Biochemist: A phenylalanine sits among valines and leucines on the sheet of our target, an MPN domain-containing protein from an Acidobacteriota bacterium.

The target is: MLPRYGARPVEQFGTVLLDTKHRVLKTAILSVGTRDASLVHPREAFREAAGGGAAAVVLFHNHHSGDSTPSAEDLMLTARLVEAGRVMGIDVVDHLVLADARYCSFKEMGRL

The starting 70-residue minibinder is: GSEEIEKEMDEVDKEIERLKKDSGLSEEEAEKEVAKKRPKLERLQRQHAIEAIRKTLKDEEKEKGGEKNQ

Modelled complex:
């Protein structure tokens, strides 16, 4: 019943799976039932990477507002996922926040 | 994908192998040394990741509301 011209109102979170040379293996969007990036559990964030033999990931999510600035919740989630990745041996190389044609990279900001 | 990224990755692979043979570094050590010297490759890989993400999000939008009537 959603309007055809509108995108989903729910912001999406996902991962880009990388091999040891950081080649892109695939991109996975996490469960469509998640409406809030703060609800992303490490188990779900790393499911595809662990099962697919990825050496590293890039985290991503989009902001429908058009503002790519990371929120405080984005910062806390990222830190939690980086630590989980460290324990699992799957590096979190970056987190990309996308808003329309803009993006913000945690790595470029020095927060990774 | 991107021809420029693959060319840069080939050069990185050659340098990694050179370091392993000439300096005795492990694969991981050699990768870290090469990464310090390749900001161009890092930037290209980020662009490639962004392109992959945008394609995936666009493909999901098409599955929802595209030309599914056929």
């Amino acid at each position: 019943m959603l309007p055809r011209y509108g995108a989903r109102p729910v912001e999406q979170f996902g991962t880009v799976l990388l091999d040891t040379k950081h080649r892109v293996l695939k991109t996975a969007i996490l469960s469509v039932g998640t409406r809030d990036a703060s609800l992303v559990h490490p188990r779900e964030a790393f499911r595809e990477a662990a099962g697919g033999g990825a050496a590293a990931v890039v985290l991503f999510h989009n902001h429908h507002s058009g503002d790519s600035t990371p929120s405080a919740e984005d910062l806390m989630l990222t830190a939690r996922l980086v630590e989980a990745g460290r324990v699992m041996g799957i590096d979190v190389v970056d987190h990309l926040v996308l808003a329309d044609a803009r993006y913000c990279s945690f790595k470029e900001m020095g927060r990774l | 994908g991107s021809e420029e990224i693959e060319k840069e990755m080939d050069e990185v692979d050659k340098e990694i192998e050179r370091l392993k043979k000439d300096s005795g570094l492990s694969e991981e050590e050699a990768e870290k040394e090469v990464a310090k010297k390749r900001p161009k490759l890092e930037r290209l890989q980020r662009q490639h990741a962004i392109e992959a993400i945008r394609k995936t999000l666009k493909d999901e939008e098409k599955e929802k509301g595209g030309e599914k009537n056929q």

How do they meet?

Structural biologist: The binder's second helix lies across the sheet, with I53 on that phenylalanine, target F60, while its first helix reaches target K21 and R23. All structures and binding effects here are computed estimates, untested by experiment.

Biochemist: Each variant mutates the incumbent, the best binder so far. Gain, loss or no change from I50M/I53K/L57R?

Structural biologist: A large predicted loss, with no reliable pose. In the incumbent, these second-helix residues cover target Y103, the V16/F60/L98 patch, and Q12 and I29, respectively. Burying charge on such greasy ground is probably costly, though the mutations can't be separated.

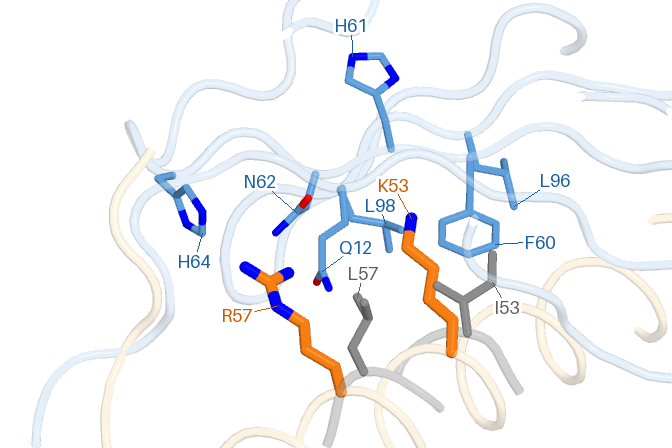
I53K and L57R near target Q12, F60 and L98, overlaid on the earlier pose, with old side chains gray, new ones orange and target residues blue. Here and below, any dashes link polar atoms that lie close in one sampled model; the text counts only contacts that most of the models share.

Biochemist: Is E42D/R46L/K64E going to bind worse?

Structural biologist: Yes, worse in the prediction. Binder R46 forms salt bridges with target D94 and E108 and hydrogen-bonds to S105; leucine keeps only the packing on L96 and Y103. The shorter D42 loses its salt bridge to target K107, and E64 merely grazes Q12. The lost charge pairs are the likely cause.

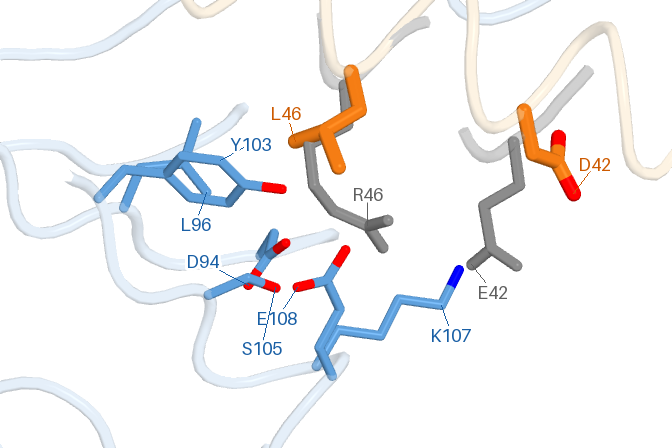
R46L and E42D beside target D94, K107 and E108.

Biochemist: Does E27N/I50D/T56Y bind more tightly or more loosely than the incumbent?

Structural biologist: Far more loosely, the model says, and it finds no dependable placement. Binder E27 has no lasting contact to lose. But aspartate puts charge where I50 covers target Y103, and tyrosine may crowd the spot where T56 meets target T27 and I29.

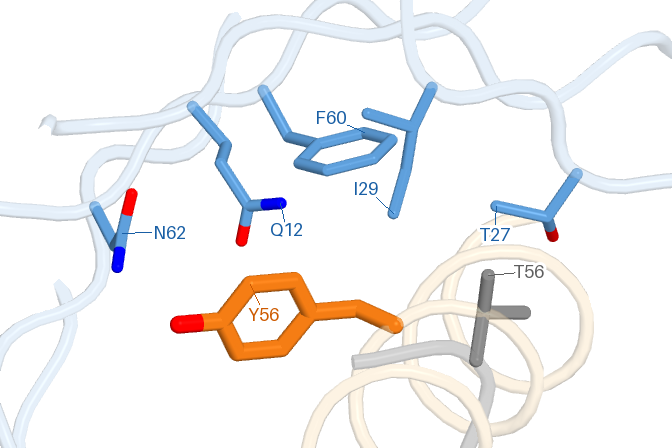
T56Y near target T27 and I29, overlaid on the earlier pose.

Biochemist: Gain, loss or no change from D13Y/R54H/G65Y?

Structural biologist: No real change is predicted. Histidine gives up binder R54's hydrogen bonds to the target backbone at D100, A101 and R102. Y13 trades a salt bridge with target K21 for packing and a backbone hydrogen bond there, while Y65 bonds to the backbone of target A7. These may cancel, and the starting design stays.

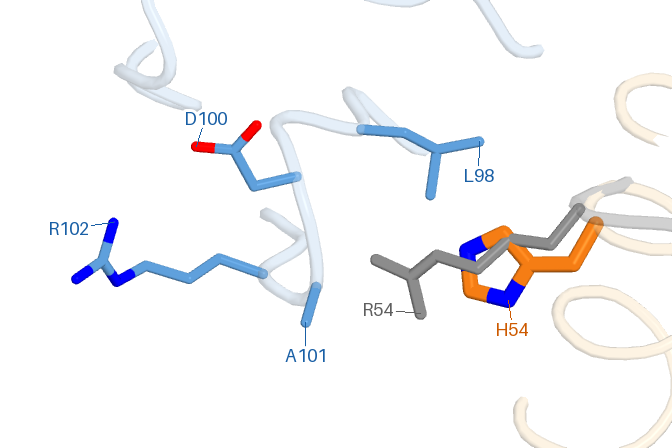
R54H beside target L98, D100, A101 and R102.

Biochemist: Will D13E/A49N bind worse?

Structural biologist: No, it is predicted to bind better, and becomes the incumbent. On the first helix, the longer E13 switches its salt bridge from target K21 to R23, which binder D10 now also engages. N49 brushes target V16, L18, V24 and V58, as well as the L96 that alanine grazes. Charge pairing or better filling could explain the gain.

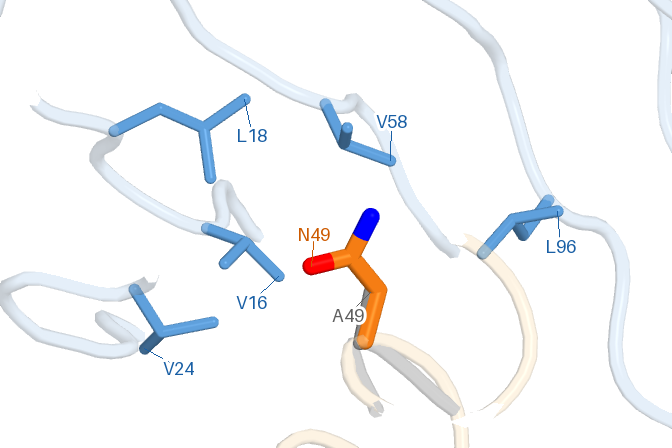
A49N among target V16, L18, V24, V58 and L96.

Biochemist: Tighter or looser with E27D/H48N/I53V?

Structural biologist: Tighter, by prediction, so these mutations are carried forward too. Binder D27 stays clear of the target, and N48 only skims target V24, where histidine rests. V53 keeps target F60 and L98 but releases V16 and L96. Meanwhile binder I50 picks up L96, A52 settles on V24, and T56 hydrogen-bonds to target T27. Smaller side chains may let the helix seat better.

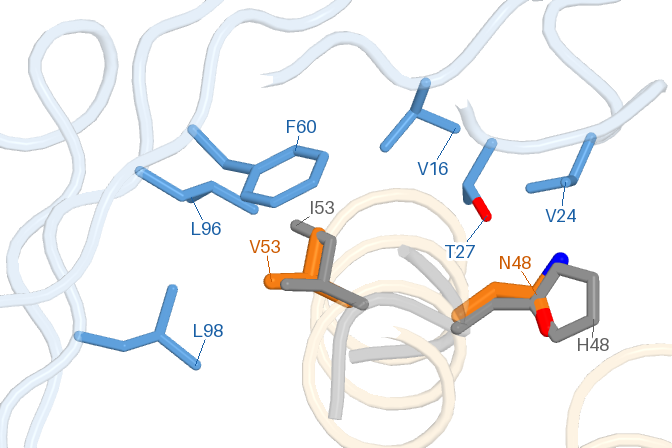
I53V and H48N with target V24, F60 and L98.

Biochemist: Gain, loss or no change from D10W/N49L/A52Q?

Structural biologist: A large computed loss, even though L49 packs against target V16, V58 and L96. Q52 loosens alanine's contact with target V24, W10 finds no partner, and target R23 loses its grip on binder positions 9, 10 and 13. The added packing apparently can't compensate.

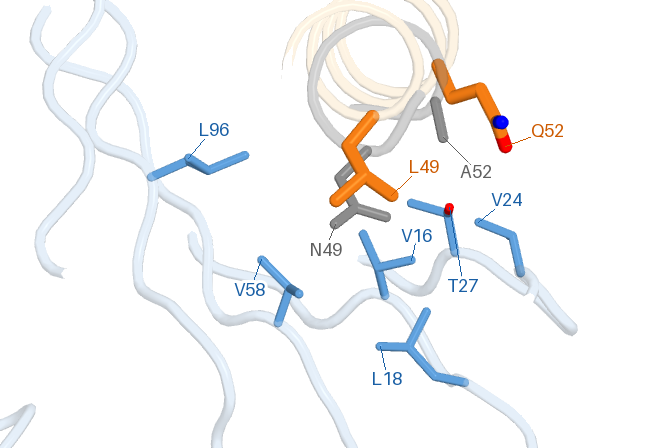
N49L and A52Q near target V16, V24, V58 and L96.

Biochemist: Is R46Q/V53L going to bind worse?

Structural biologist: Yes, as modelled. Glutamine hydrogen-bonds to target Y103, S105 and E108 but cannot replace arginine's salt bridges to D94 and E108. L53 adds target V16 and L96 to valine's contacts, yet binder I50 loses L96 and R54 loses L98. I suspect the missing charge, though leucine may also disturb its neighbours.

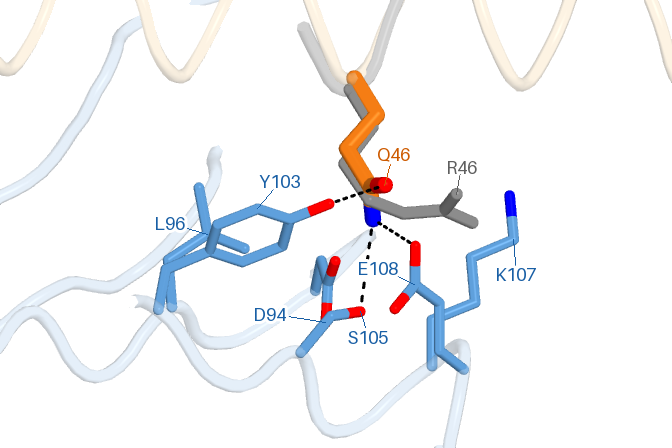
R46Q beside target D94, Y103, S105 and E108.

Biochemist: Does E6W/L57Y/E60Y bind more tightly or more loosely?

Structural biologist: Much more loosely in the prediction, and the binder shifts. Position 57 leaves target Q12, F60 and N62 for L18, H22, V24 and V58. Binder position 60 leaves target I29 and only grazes D94 and K107, while W6 loses a faint contact with R23. The rings may not fit the original arrangement.

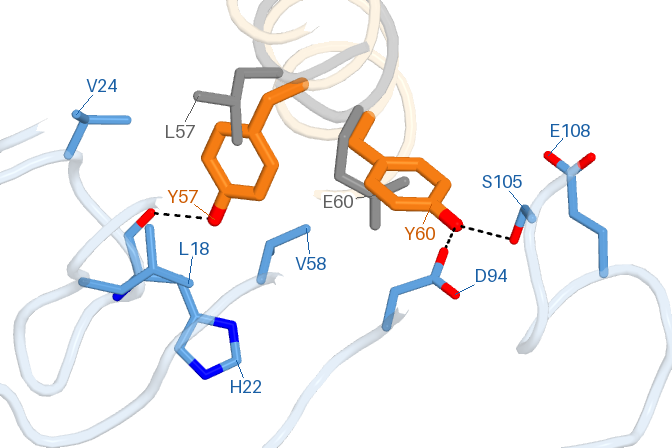
L57Y and E60Y near target L18, V24, V58 and D94, with the old binder overlaid on the new pose.

Biochemist: Gain, loss or no change from M9N/D10T/Q45R?

Structural biologist: A large predicted loss. R45 improves on glutamine's light touch, bonding to the target's K21 backbone and packing on H22. But binder M9's packing on target R23 disappears, along with the salt bridges from D10 and E13. Binder E6 pairs with R23 instead, seemingly to little avail.

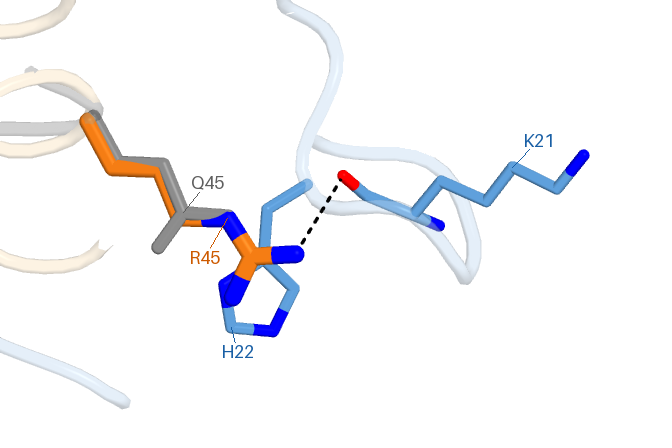
Q45R beside target K21 and H22.

Biochemist: Will D10E/D27H bind worse?

Structural biologist: No, about equally in the model, so the incumbent stays. Binder position 27 remains out of contact. Positions 9, 10 and 13 again let go of target R23, and E6 again takes over. Losing that arrangement therefore cannot by itself explain the earlier large losses.

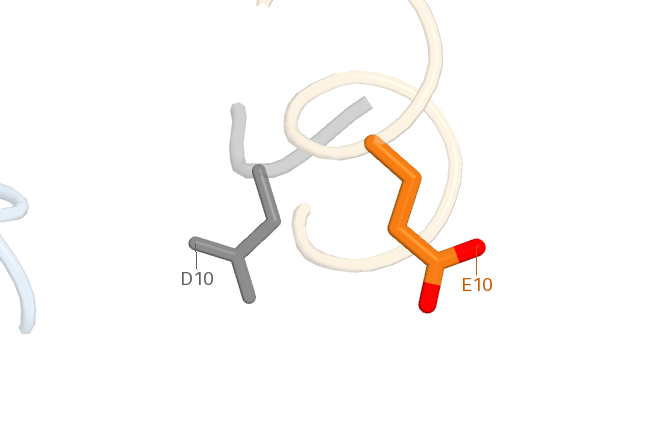
D10E, with the old binder overlaid on the new pose and no target residue near enough to draw.

Biochemist: Tighter or looser with E6F/E13D/E60A?

Structural biologist: Predicted to be far looser, without a trustworthy pose. The mutations remove or shorten the binder's acids near target R23 and trim the side chain lying on target I29. The starting design also has D13, and these contacts don't explain so large a drop.

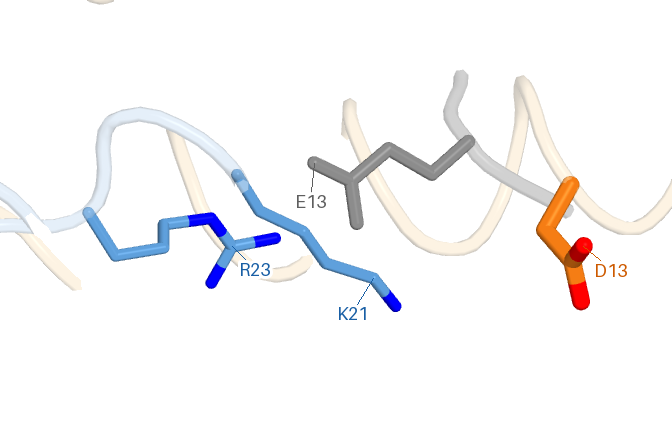
E13D near target K21 and R23, overlaid on the earlier pose.

Biochemist: Gain, loss or no change from N48L/V53Y?

Structural biologist: A large loss is computed. L48 packs more fully on target V24, and Y53 spreads beyond F60 and L98 to G14, V16, T27 and I29, hydrogen-bonding to N62. However, binder R54 loses L98, T56 loses its hydrogen bond to T27, and L57 loses F60. The ring may prop the helix away from the sheet.

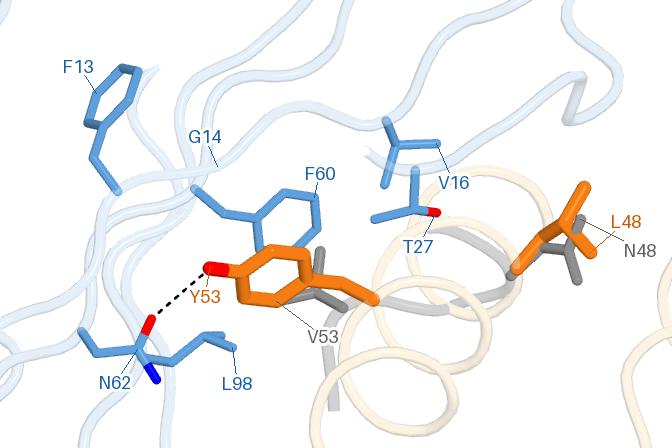
V53Y and N48L with target V16, T27, F60, N62 and L98.

Biochemist: Is I50V/A52D/R54Y going to bind worse?

Structural biologist: Yes, far worse by prediction, with no convincing pose. Valine shortens the side chain covering target L96 and Y103, aspartate brings charge to V24, and tyrosine replaces the arginine touching L98 and the A101 backbone. Since a variant with H54 holds its own, I suspect the aspartate most, but nothing isolates it.

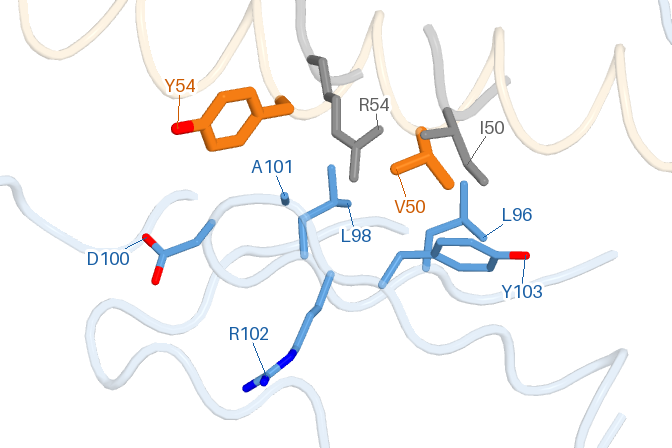
R54Y and I50V near target L96, L98, A101 and Y103, overlaid on the earlier pose.

Biochemist: Does D10G/E13D/R46H bind more tightly or more loosely?

Structural biologist: Far more loosely, according to the model. H46 still hydrogen-bonds to target E108, but arginine's salt bridges and its bond to S105 are gone. G10 loses target R23 and may destabilize the first helix, while D13 returns to target K21. Every variant replacing R46 fares worse, although always with other mutations alongside.

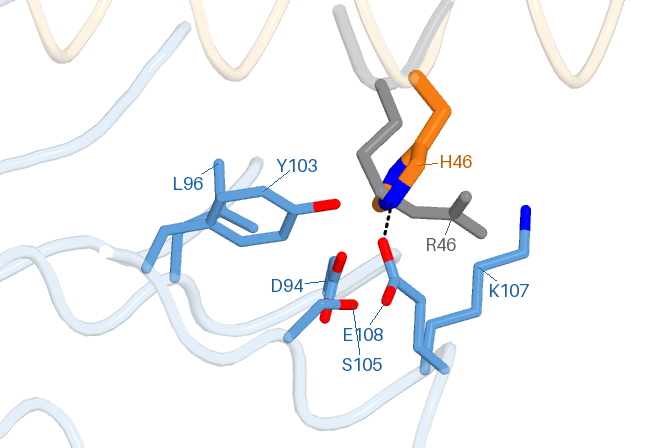
R46H beside target D94, S105 and E108.

Biochemist: Gain, loss or no change from D10E/E13Q/L57F?

Structural biologist: Essentially no predicted change, and the incumbent stays. F57 keeps target F60 and N62, exchanging Q12 for H61 and L98, so a ring can fit here. Neither E10 nor Q13 pairs with target R23, which binder E6 now leans against. Those salt bridges look dispensable, unless phenylalanine offsets their loss.

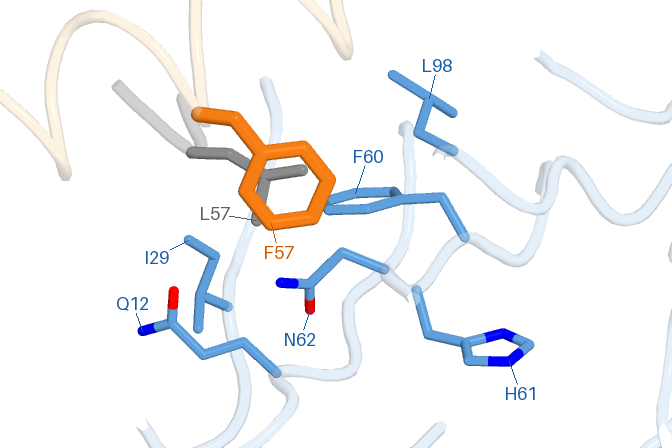
L57F beside target F60, H61, N62 and L98.

Biochemist: Which design is best overall?

Structural biologist: The one carrying D13E/E27D/H48N/A49N/I53V, predicted to bind far better than the start, with a confidently modelled interface.

Its sequence is: GSEEIEKEMDEVEKEIERLKKDSGLSDEEAEKEVAKKRPKLERLQRQNNIEAVRKTLKDEEKEKGGEKNQ

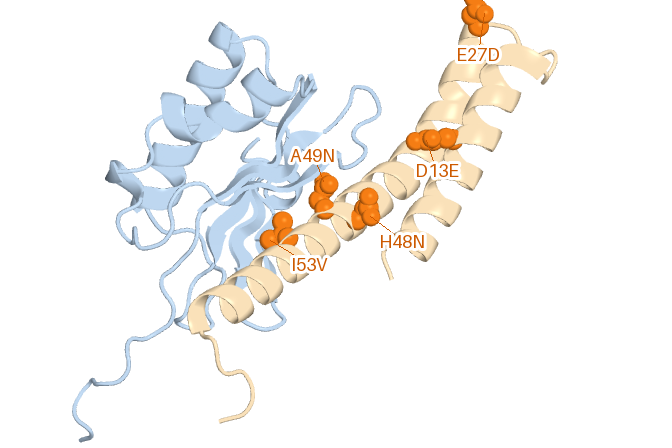
The final complex, with the target pale blue, the binder pale orange and side chains differing from the start as orange spheres.

Biochemist: So what does this target want from a binder?

Structural biologist: The predictions favor a helix with modest hydrophobic side chains against the sheet: I50 on target L96 and Y103, A52 on V24, V53 on F60 and L98, and leucine or perhaps phenylalanine at 57, by F60 and N62. Binder T56 and E60 cover target I29, with T56 also bonding to T27. At the edge, they favor arginine at 46, long and positive enough to pair with target D94 and E108.

Binder R54, against the target's A101 backbone, and the first-helix acids around target R23 contribute contacts but seem more negotiable. With the caveat that mutations always come in groups here, the predictions argue against charge at 50, 52 or 53, tyrosine at 53, 56 or 57, and replacing R46. They also warn against enlarging a side chain for extra contacts when its neighbours lose theirs.